# A nanobody at the strands of an EF1B exchange domain

The target was the translation elongation factor EF1B beta/delta subunit guanine nucleotide exchange domain-containing protein from the TACK group.

Target sequence: MDMAKMGLIYKINPREPGKETIDSIIYKIKEIAEELGGEFLDYKIEPIAFGLYSVTILVSVDESDEVFPSKFESNISNLGEVSSIENVGMTRL

Starting nanobody, numbered sequentially: EVQLVESGGGLVQPGGSLRLSCVGSGRVIRDNVMGWYRQAPGQEPEFLARILRDGTTSYADSVKGRFTISRDLAKSTVYLQMDYLKPEDTAVYYCNALLLERYSDAWGQGTQVTVSS

The predicted pose of the binder on its target:
């Protein structure tokens, strides 16, 4: 049985500026992805305005896991440090 | 421009070993998640191994324990060490980079591995 993986790309906007906020968000994202059965693969940080950055992340999940996207997005959006999360793309891995 | 060039393929007997290399242009090996895939004629590409930017590795069940992904950042090279090769491992092997900034990936041209007595 082939286990195809789907790569989900998310853009996450922190609520506050600062490296500490970004580091905290990344740590929690890794934990949440693992708890939900996915794998955190990569992230990049993009400046938006004076000291404020967005984070783009890539997570891998079993293609057949139809509930991961909604659960992941919900858990991340409920983090106090997160202003918004948006799925900006997907790719087959 | 991202360029990936695989090498090290060839003919090997069952039970043998082979090490594949993938040389990447610029900082592509350092800056991206790298992986190895293979494709036999008439089949879909198969994921084999991945190495994340922090060095964390993962493997497909079919090759776990026999294949090892590694890298040498100074040489801009990713490796796939393949041990205990079987005829079923015969395929074209591809290096891959996940280019998160471009929402895409990059592939090399592939290198043929043939396992036969």
């Amino acid at each position: 049985m082939d286990m195809a993986k789907m790569g989900l790309i998310y853009k996450i906007n922190p609520r506050e500026p600062g490296k500490e906020t970004i580091d905290s968000i990344i740590y929690k994202i890794k934990e949440i992805a693992e708890e939900l059965g996915g794998e955190f693969l990569d992230y990049k940080i993009e400046p938006i305005a004076f000291g404020l950055y967005s984070v783009t992340i890539l997570v891998s999940v079993d293609e057949s896991d139809e509930v991961f996207p909604s659960k992941f997005e919900s858990n991340i959006s409920n983090l106090g440090e997160v202003s918004s999360i948006e799925n900006v793309g997907m790719t087959r891995l | 421009e991202v360029q990936l060039v695989e090498s090290g393929g060839g003919l090997v007997q069952p039970g043998g070993s082979l090490r594949l290399s993938c040389v990447g242009s610029g900082r592509v090996i350092r800056d991206n998640v790298m992986g190895w895939y293979r494709q036999a004629p008439g089949q879909e590409p198969e994921f084999l191994a991945r190495i994340l930017r922090d060095g964390t590795t993962s493997y497909a069940d079919s090759v776990k324990g026999r294949f090892t992904i590694s890298r040498d950042l100074a040489k801009s090279t990713v490796y796939l060490q393949m041990d205990y090769l079987k005829p079923e491992d015969t395929a074209v092997y591809y290096c891959n980079a996940l280019l998160l900034e471009r929402y895409s990936d990059a592939w090399g041209q592939g290198t043929q591995v043939t396992v036969s007595s």

All structures and outcomes here were computed, not measured, and real binding may differ.

## The target strand from Leu41 to Lys44

The first design combined p.Arg50Tyr in the binder's CDR2 loop with p.Glu101Trp in CDR3. Arg50 had rested against target Leu41, and Glu101 had formed a salt bridge with target Lys44. The variant was predicted to bind far more weakly than the starting nanobody, which remained the incumbent, the best design so far. No reliable pose emerged, and neither change could be blamed individually.

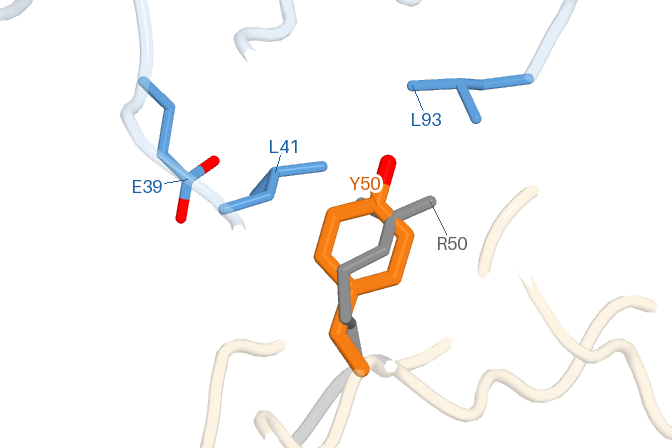
The p.Arg50Tyr change, with the old side chain gray, the new one orange, and target Glu39, Leu41 and Leu93 blue. In every panel, a dashed line is a polar contact in that particular model; the text counts only contacts that most of the models share.

Next came p.Leu100Ile in CDR3, where leucine had touched target Ile9, Asp42 to Lys44, and Thr56 to Leu58. For predicted binding, the change was highly beneficial, and it was carried forward. Isoleucine kept all those neighbours except Ile9. Binder Asn32 gained a hydrogen bond to target Lys44, binder Arg53 no longer sat near that like charge, and binder Arg50 shifted from target Leu41 to Leu93. Branching closer to the backbone may have seated the loops better.

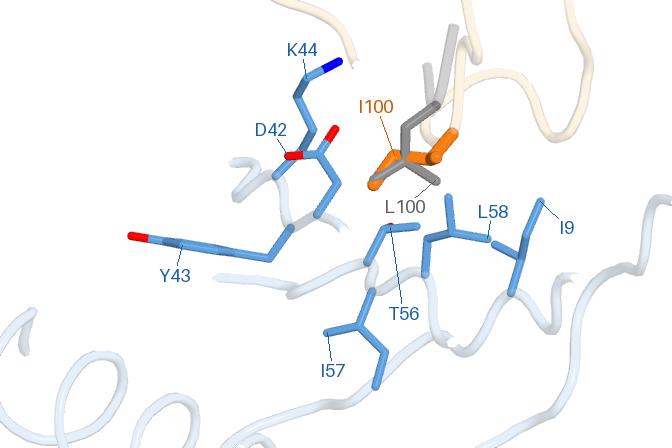
The p.Leu100Ile change among target Ile9, Asp42 to Lys44, and Thr56 to Leu58.

The p.Arg53Lys change in CDR2 replaced an arginine that made a salt bridge with target Asp42 and a hydrogen bond to the backbone of target Tyr43. Introducing it left modelled binding about steady, and it was not adopted. Lysine made both bonds, suggesting that either positive side chain could serve.

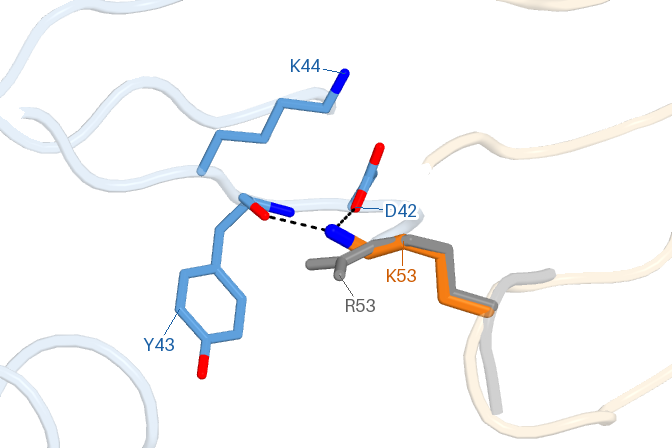
The p.Arg53Lys change beside target Asp42, Tyr43 and Lys44.

The following design made p.Arg50Phe alone, at an arginine now leaning on target Leu93. Judged against the incumbent, its predicted hold was far looser. The binder could not be placed with confidence. Even beside a target leucine, an aromatic ring was apparently no substitute for the flexible, charged arginine.

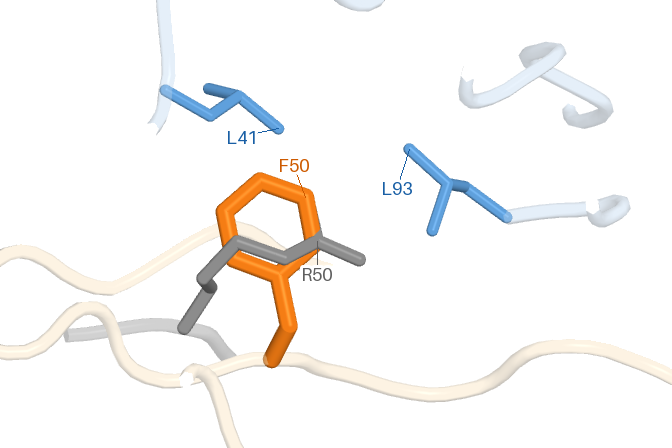
The p.Arg50Phe change near target Leu41 and Leu93.

Then p.Arg50Ser was paired with p.Tyr103Asp in CDR3. Arg50 had touched target Leu93, and Tyr103 had lain against target Ile9 and Val88. The computed association was much weaker than the incumbent's, with no dependable pose. Losing the arginine, putting a charge beside hydrophobic residues, or both could have been responsible.

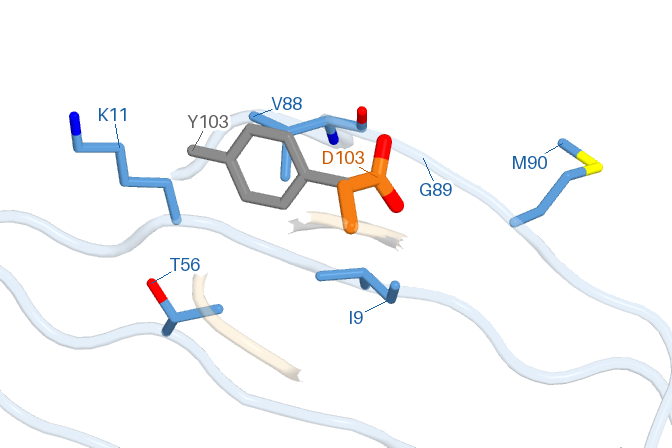
The p.Tyr103Asp change, laid onto the earlier design's pose, near target Ile9, Lys11, Thr56 and Val88 to Met90.

In CDR1, p.Val33Leu lengthened a side chain that sat against target Asp42. Its effect was to reduce predicted binding sharply. Leucine met target Leu41 instead, while binder Leu98 traded target Leu93 for Thr91. The extra bulk perhaps disturbed the surrounding fit.

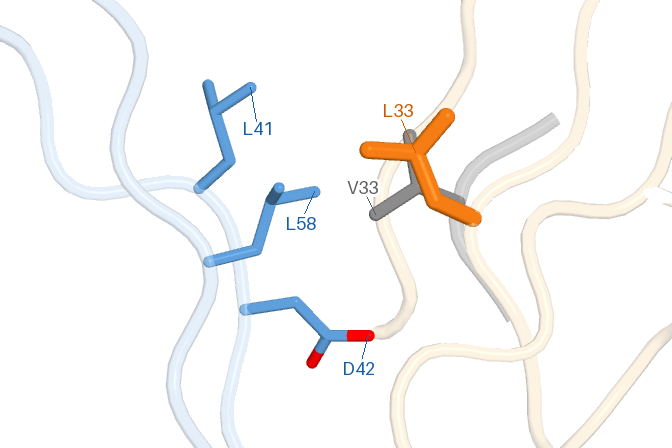
The p.Val33Leu change with target Leu41, Asp42 and Leu58.

## The target's C-terminal end and the interface rim

The p.Asp105Gln change altered a CDR3 aspartate that only grazed target Thr91. This variant was expected to bind more strongly than the incumbent and took its place, carrying p.Leu100Ile along. Glutamine formed hydrogen bonds to target Thr91 and the backbone of target Arg92. Its longer reach and its amide, which can donate hydrogen bonds as well as accept them, probably made that possible. Binder Arg50 meanwhile left target Leu93.

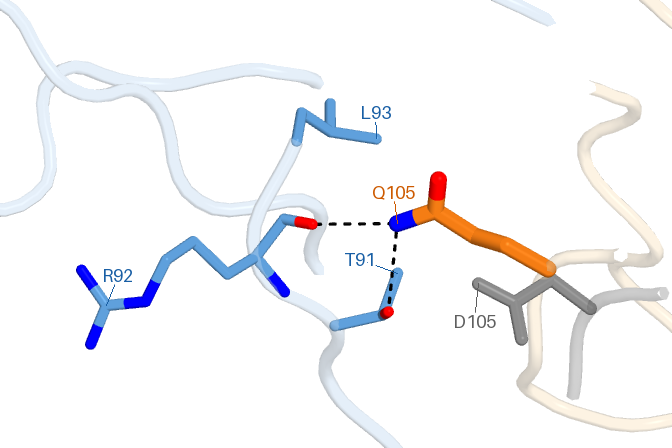
The p.Asp105Gln change beside target Thr91, Arg92 and Leu93.

Another design joined p.Asn32Trp in CDR1 to p.Ser58Asp in CDR2. Asn32 had hydrogen-bonded to target Lys44, and Ser58 had just brushed target Glu39. As far as modelled binding went, the pair was severely detrimental. Without a trustworthy pose, crowding by tryptophan and repulsion between aspartate and target Glu39 remained only possibilities.

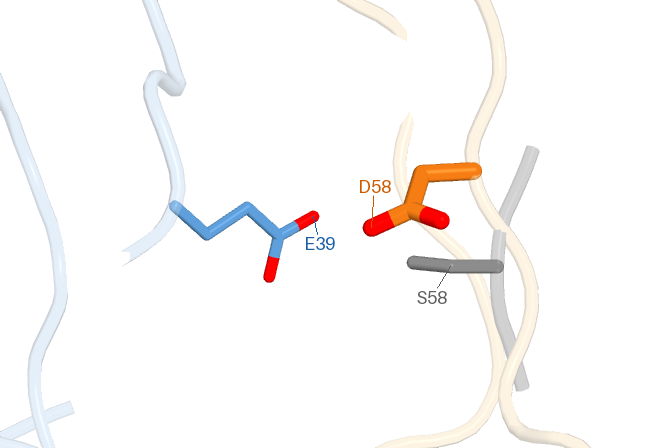
The p.Ser58Asp change near target Glu39.

With p.Gln105Tyr, a ring replaced the amide bonded to target Thr91 and Arg92. The predicted result was far looser binding. Tyrosine made neither hydrogen bond and lay against target Met3 and Leu93, while binder Leu98 lost its contact with that leucine. This position seemed to reward well-placed polar bonds over bulk.

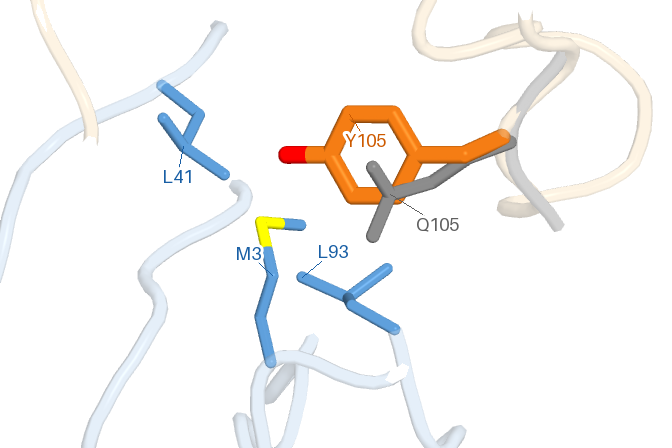
The p.Gln105Tyr change, with the old binder laid onto the new pose, near target Met3, Leu41 and Leu93.

## The target's charges from Glu39 to Glu46

The next design carried p.Leu52Ile in CDR2 and p.Glu101Arg. Leu52 had contacted target Leu41, and Glu101 had paired with target Lys44. Compared with the incumbent's, its computed grip was much looser. Ile52 still touched Leu41. Arg101 lay against target Lys44, formed a salt bridge with target Glu46 and hydrogen-bonded to the backbone of target Ile45. However, Lys44 lost its acidic partner and its bond to binder Asn32, and now sat near binder Arg53. Crowded positive charge may have outweighed the new bonds, although neither change was tested alone.

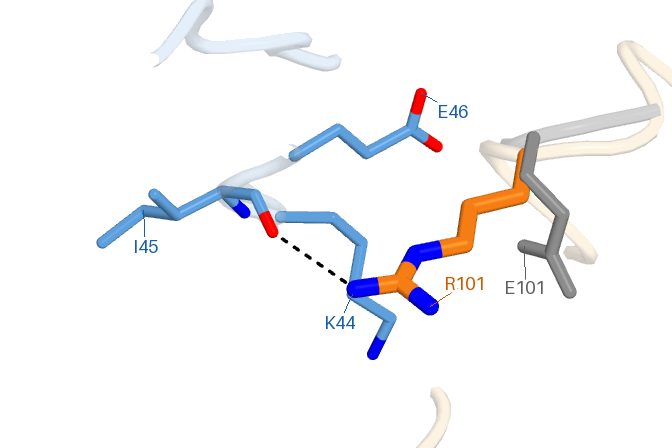
The p.Glu101Arg change with target Lys44, Ile45 and Glu46.

The p.Arg50Lys change preserved the charge of an arginine that, in this incumbent, touched target Leu41. The modelled association was weaker than the incumbent's. Lysine retained that contact and added a salt bridge to target Glu39, so the contacts did not explain the loss. Taken with the phenylalanine result, this suggested that charge supplied only part of what arginine offered.

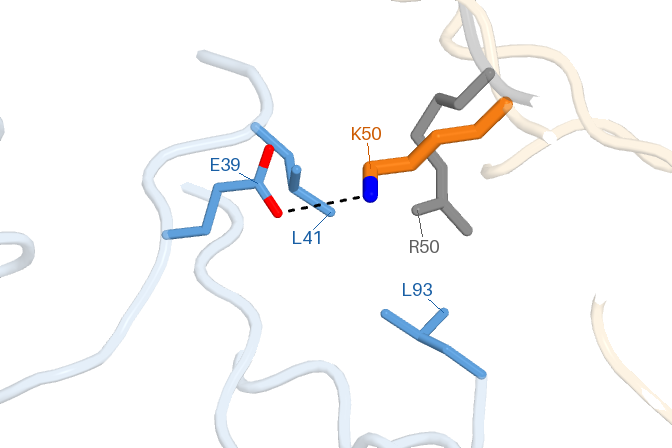
The p.Arg50Lys change near target Glu39, Leu41 and Leu93.

Then p.Arg53Lys was tried with Gln105 present, the arginine still bonded to target Asp42 and the Tyr43 backbone. It did essentially nothing to predicted binding, and the incumbent stayed. Lysine again reproduced both bonds, though binder Asn32 lost its hydrogen bond to target Lys44.

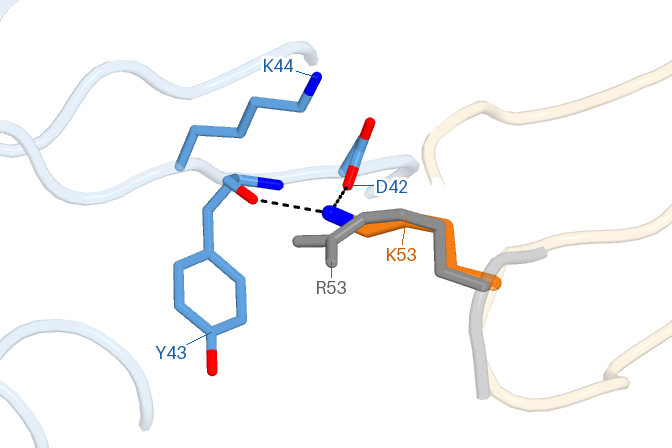
The p.Arg53Lys change alongside target Asp42, Tyr43 and Lys44.

The p.Val33Tyr design replaced the valine resting on target Asp42. It was expected to bind far more weakly than the incumbent and gave no convincing pose. As with leucine, the likely problem was too little room for a larger side chain.

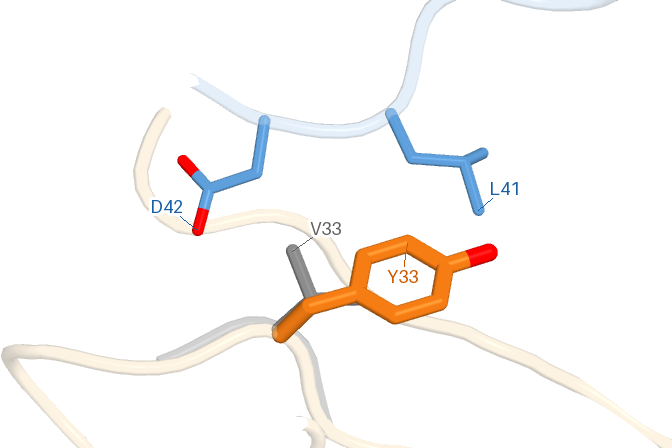
The p.Val33Tyr change, laid onto the earlier design's pose, near target Leu41 and Asp42.

## The hydrophobic patch at target Ile9, and the CDR1 periphery

One design coupled p.Arg53Lys with p.Tyr103Val. Arg53 had engaged target Asp42 and Tyr43, and Tyr103 had covered target Ile9 and Val88. For computed binding the pair was beneficial, and both changes entered the incumbent. Lys53 kept the arginine's bonds, Val103 touched target Ile9 and Gly89, and binder Asp31 lost a backbone hydrogen bond to target Lys44. Because lysine alone had been neutral in the same background, valine probably supplied the gain, perhaps by fitting the hydrophobic patch more compactly.

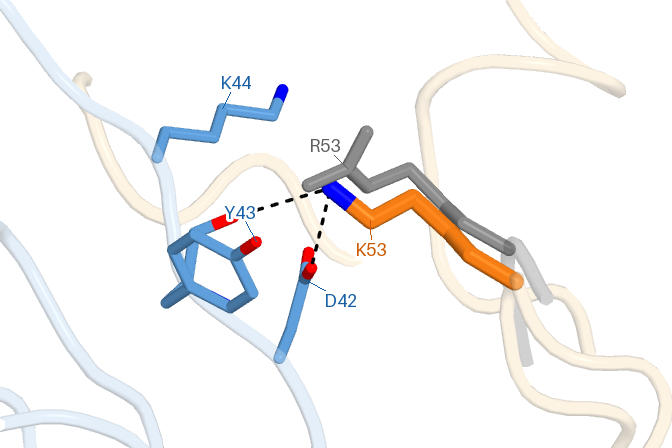
The p.Arg53Lys change with target Asp42, Tyr43 and Lys44.

In CDR3, p.Leu98Phe enlarged a residue nestled against target Leu58 and Leu93. Introducing it loosened predicted binding. Phenylalanine also reached target Ile9 and Thr91, but the hydrogen bonds from binder Asn32 to target Lys44 and from binder Gln105 to target Thr91 disappeared. The ring may have gained its packing at their expense.

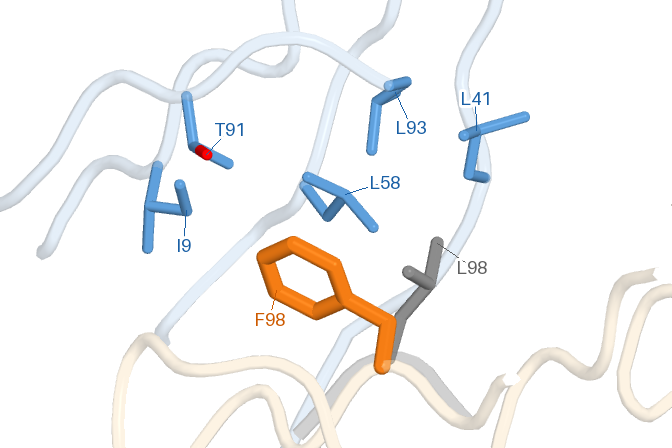
The p.Leu98Phe change among target Ile9, Leu41, Leu58, Thr91 and Leu93.

The p.Ile29Val change shortened a CDR1 residue with no lasting target contact. Against the incumbent, the modelled hold was neither clearly firmer nor looser, and the change was not kept. Valine made no consistent contact either, which likely explained the indifference.

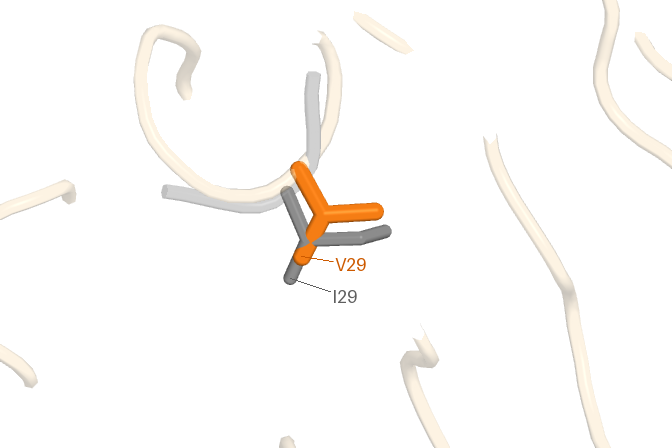
The p.Ile29Val change, with no target residue close enough to draw.

## The whole interface

The best design carried p.Arg53Lys, p.Leu100Ile, p.Tyr103Val and p.Asp105Gln. It had a confidently modelled interface and was predicted to bind far better than the starting nanobody.

Final sequence: EVQLVESGGGLVQPGGSLRLSCVGSGRVIRDNVMGWYRQAPGQEPEFLARILKDGTTSYADSVKGRFTISRDLAKSTVYLQMDYLKPEDTAVYYCNALLIERVSQAWGQGTQVTVSS

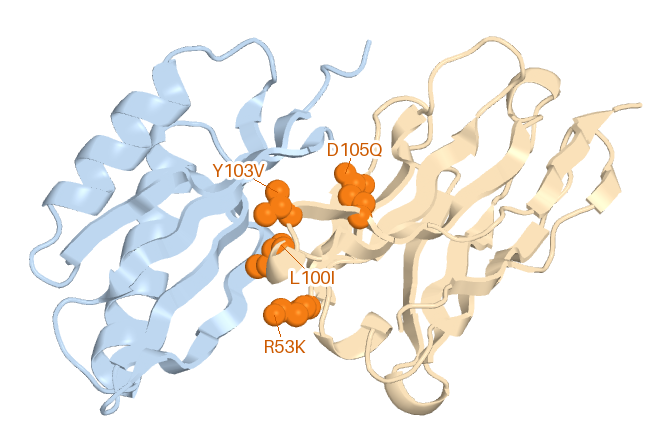
The final complex, with the target pale blue, the binder pale orange and the side chains that differ from the start as orange spheres.

The predictions favored compact aliphatic side chains in the binder's CDR3: Ile100 across target Asp42 to Lys44, Thr56 and Leu58; Val103 on target Ile9 and Gly89; and Leu98 on target Leu58 and Leu93. Around these, they favored a small valine at binder position 33, arginine at 50 beside target Leu41, lysine or arginine at 53 for target Asp42, and glutamine at 105 for target Thr91 and the Arg92 backbone.

The best design also retained Asn32 and Glu101 as polar partners for target Lys44, Leu52 on target Leu41, and framework Tyr37 on target Leu93, although their individual contributions were never isolated.

The predictions disfavored extra bulk at binder positions 33 and 98, tyrosine at 105, and every tested replacement of Arg50. New contacts alone were a poor guide, since several designs gained packing or a salt bridge and were still expected to bind less well.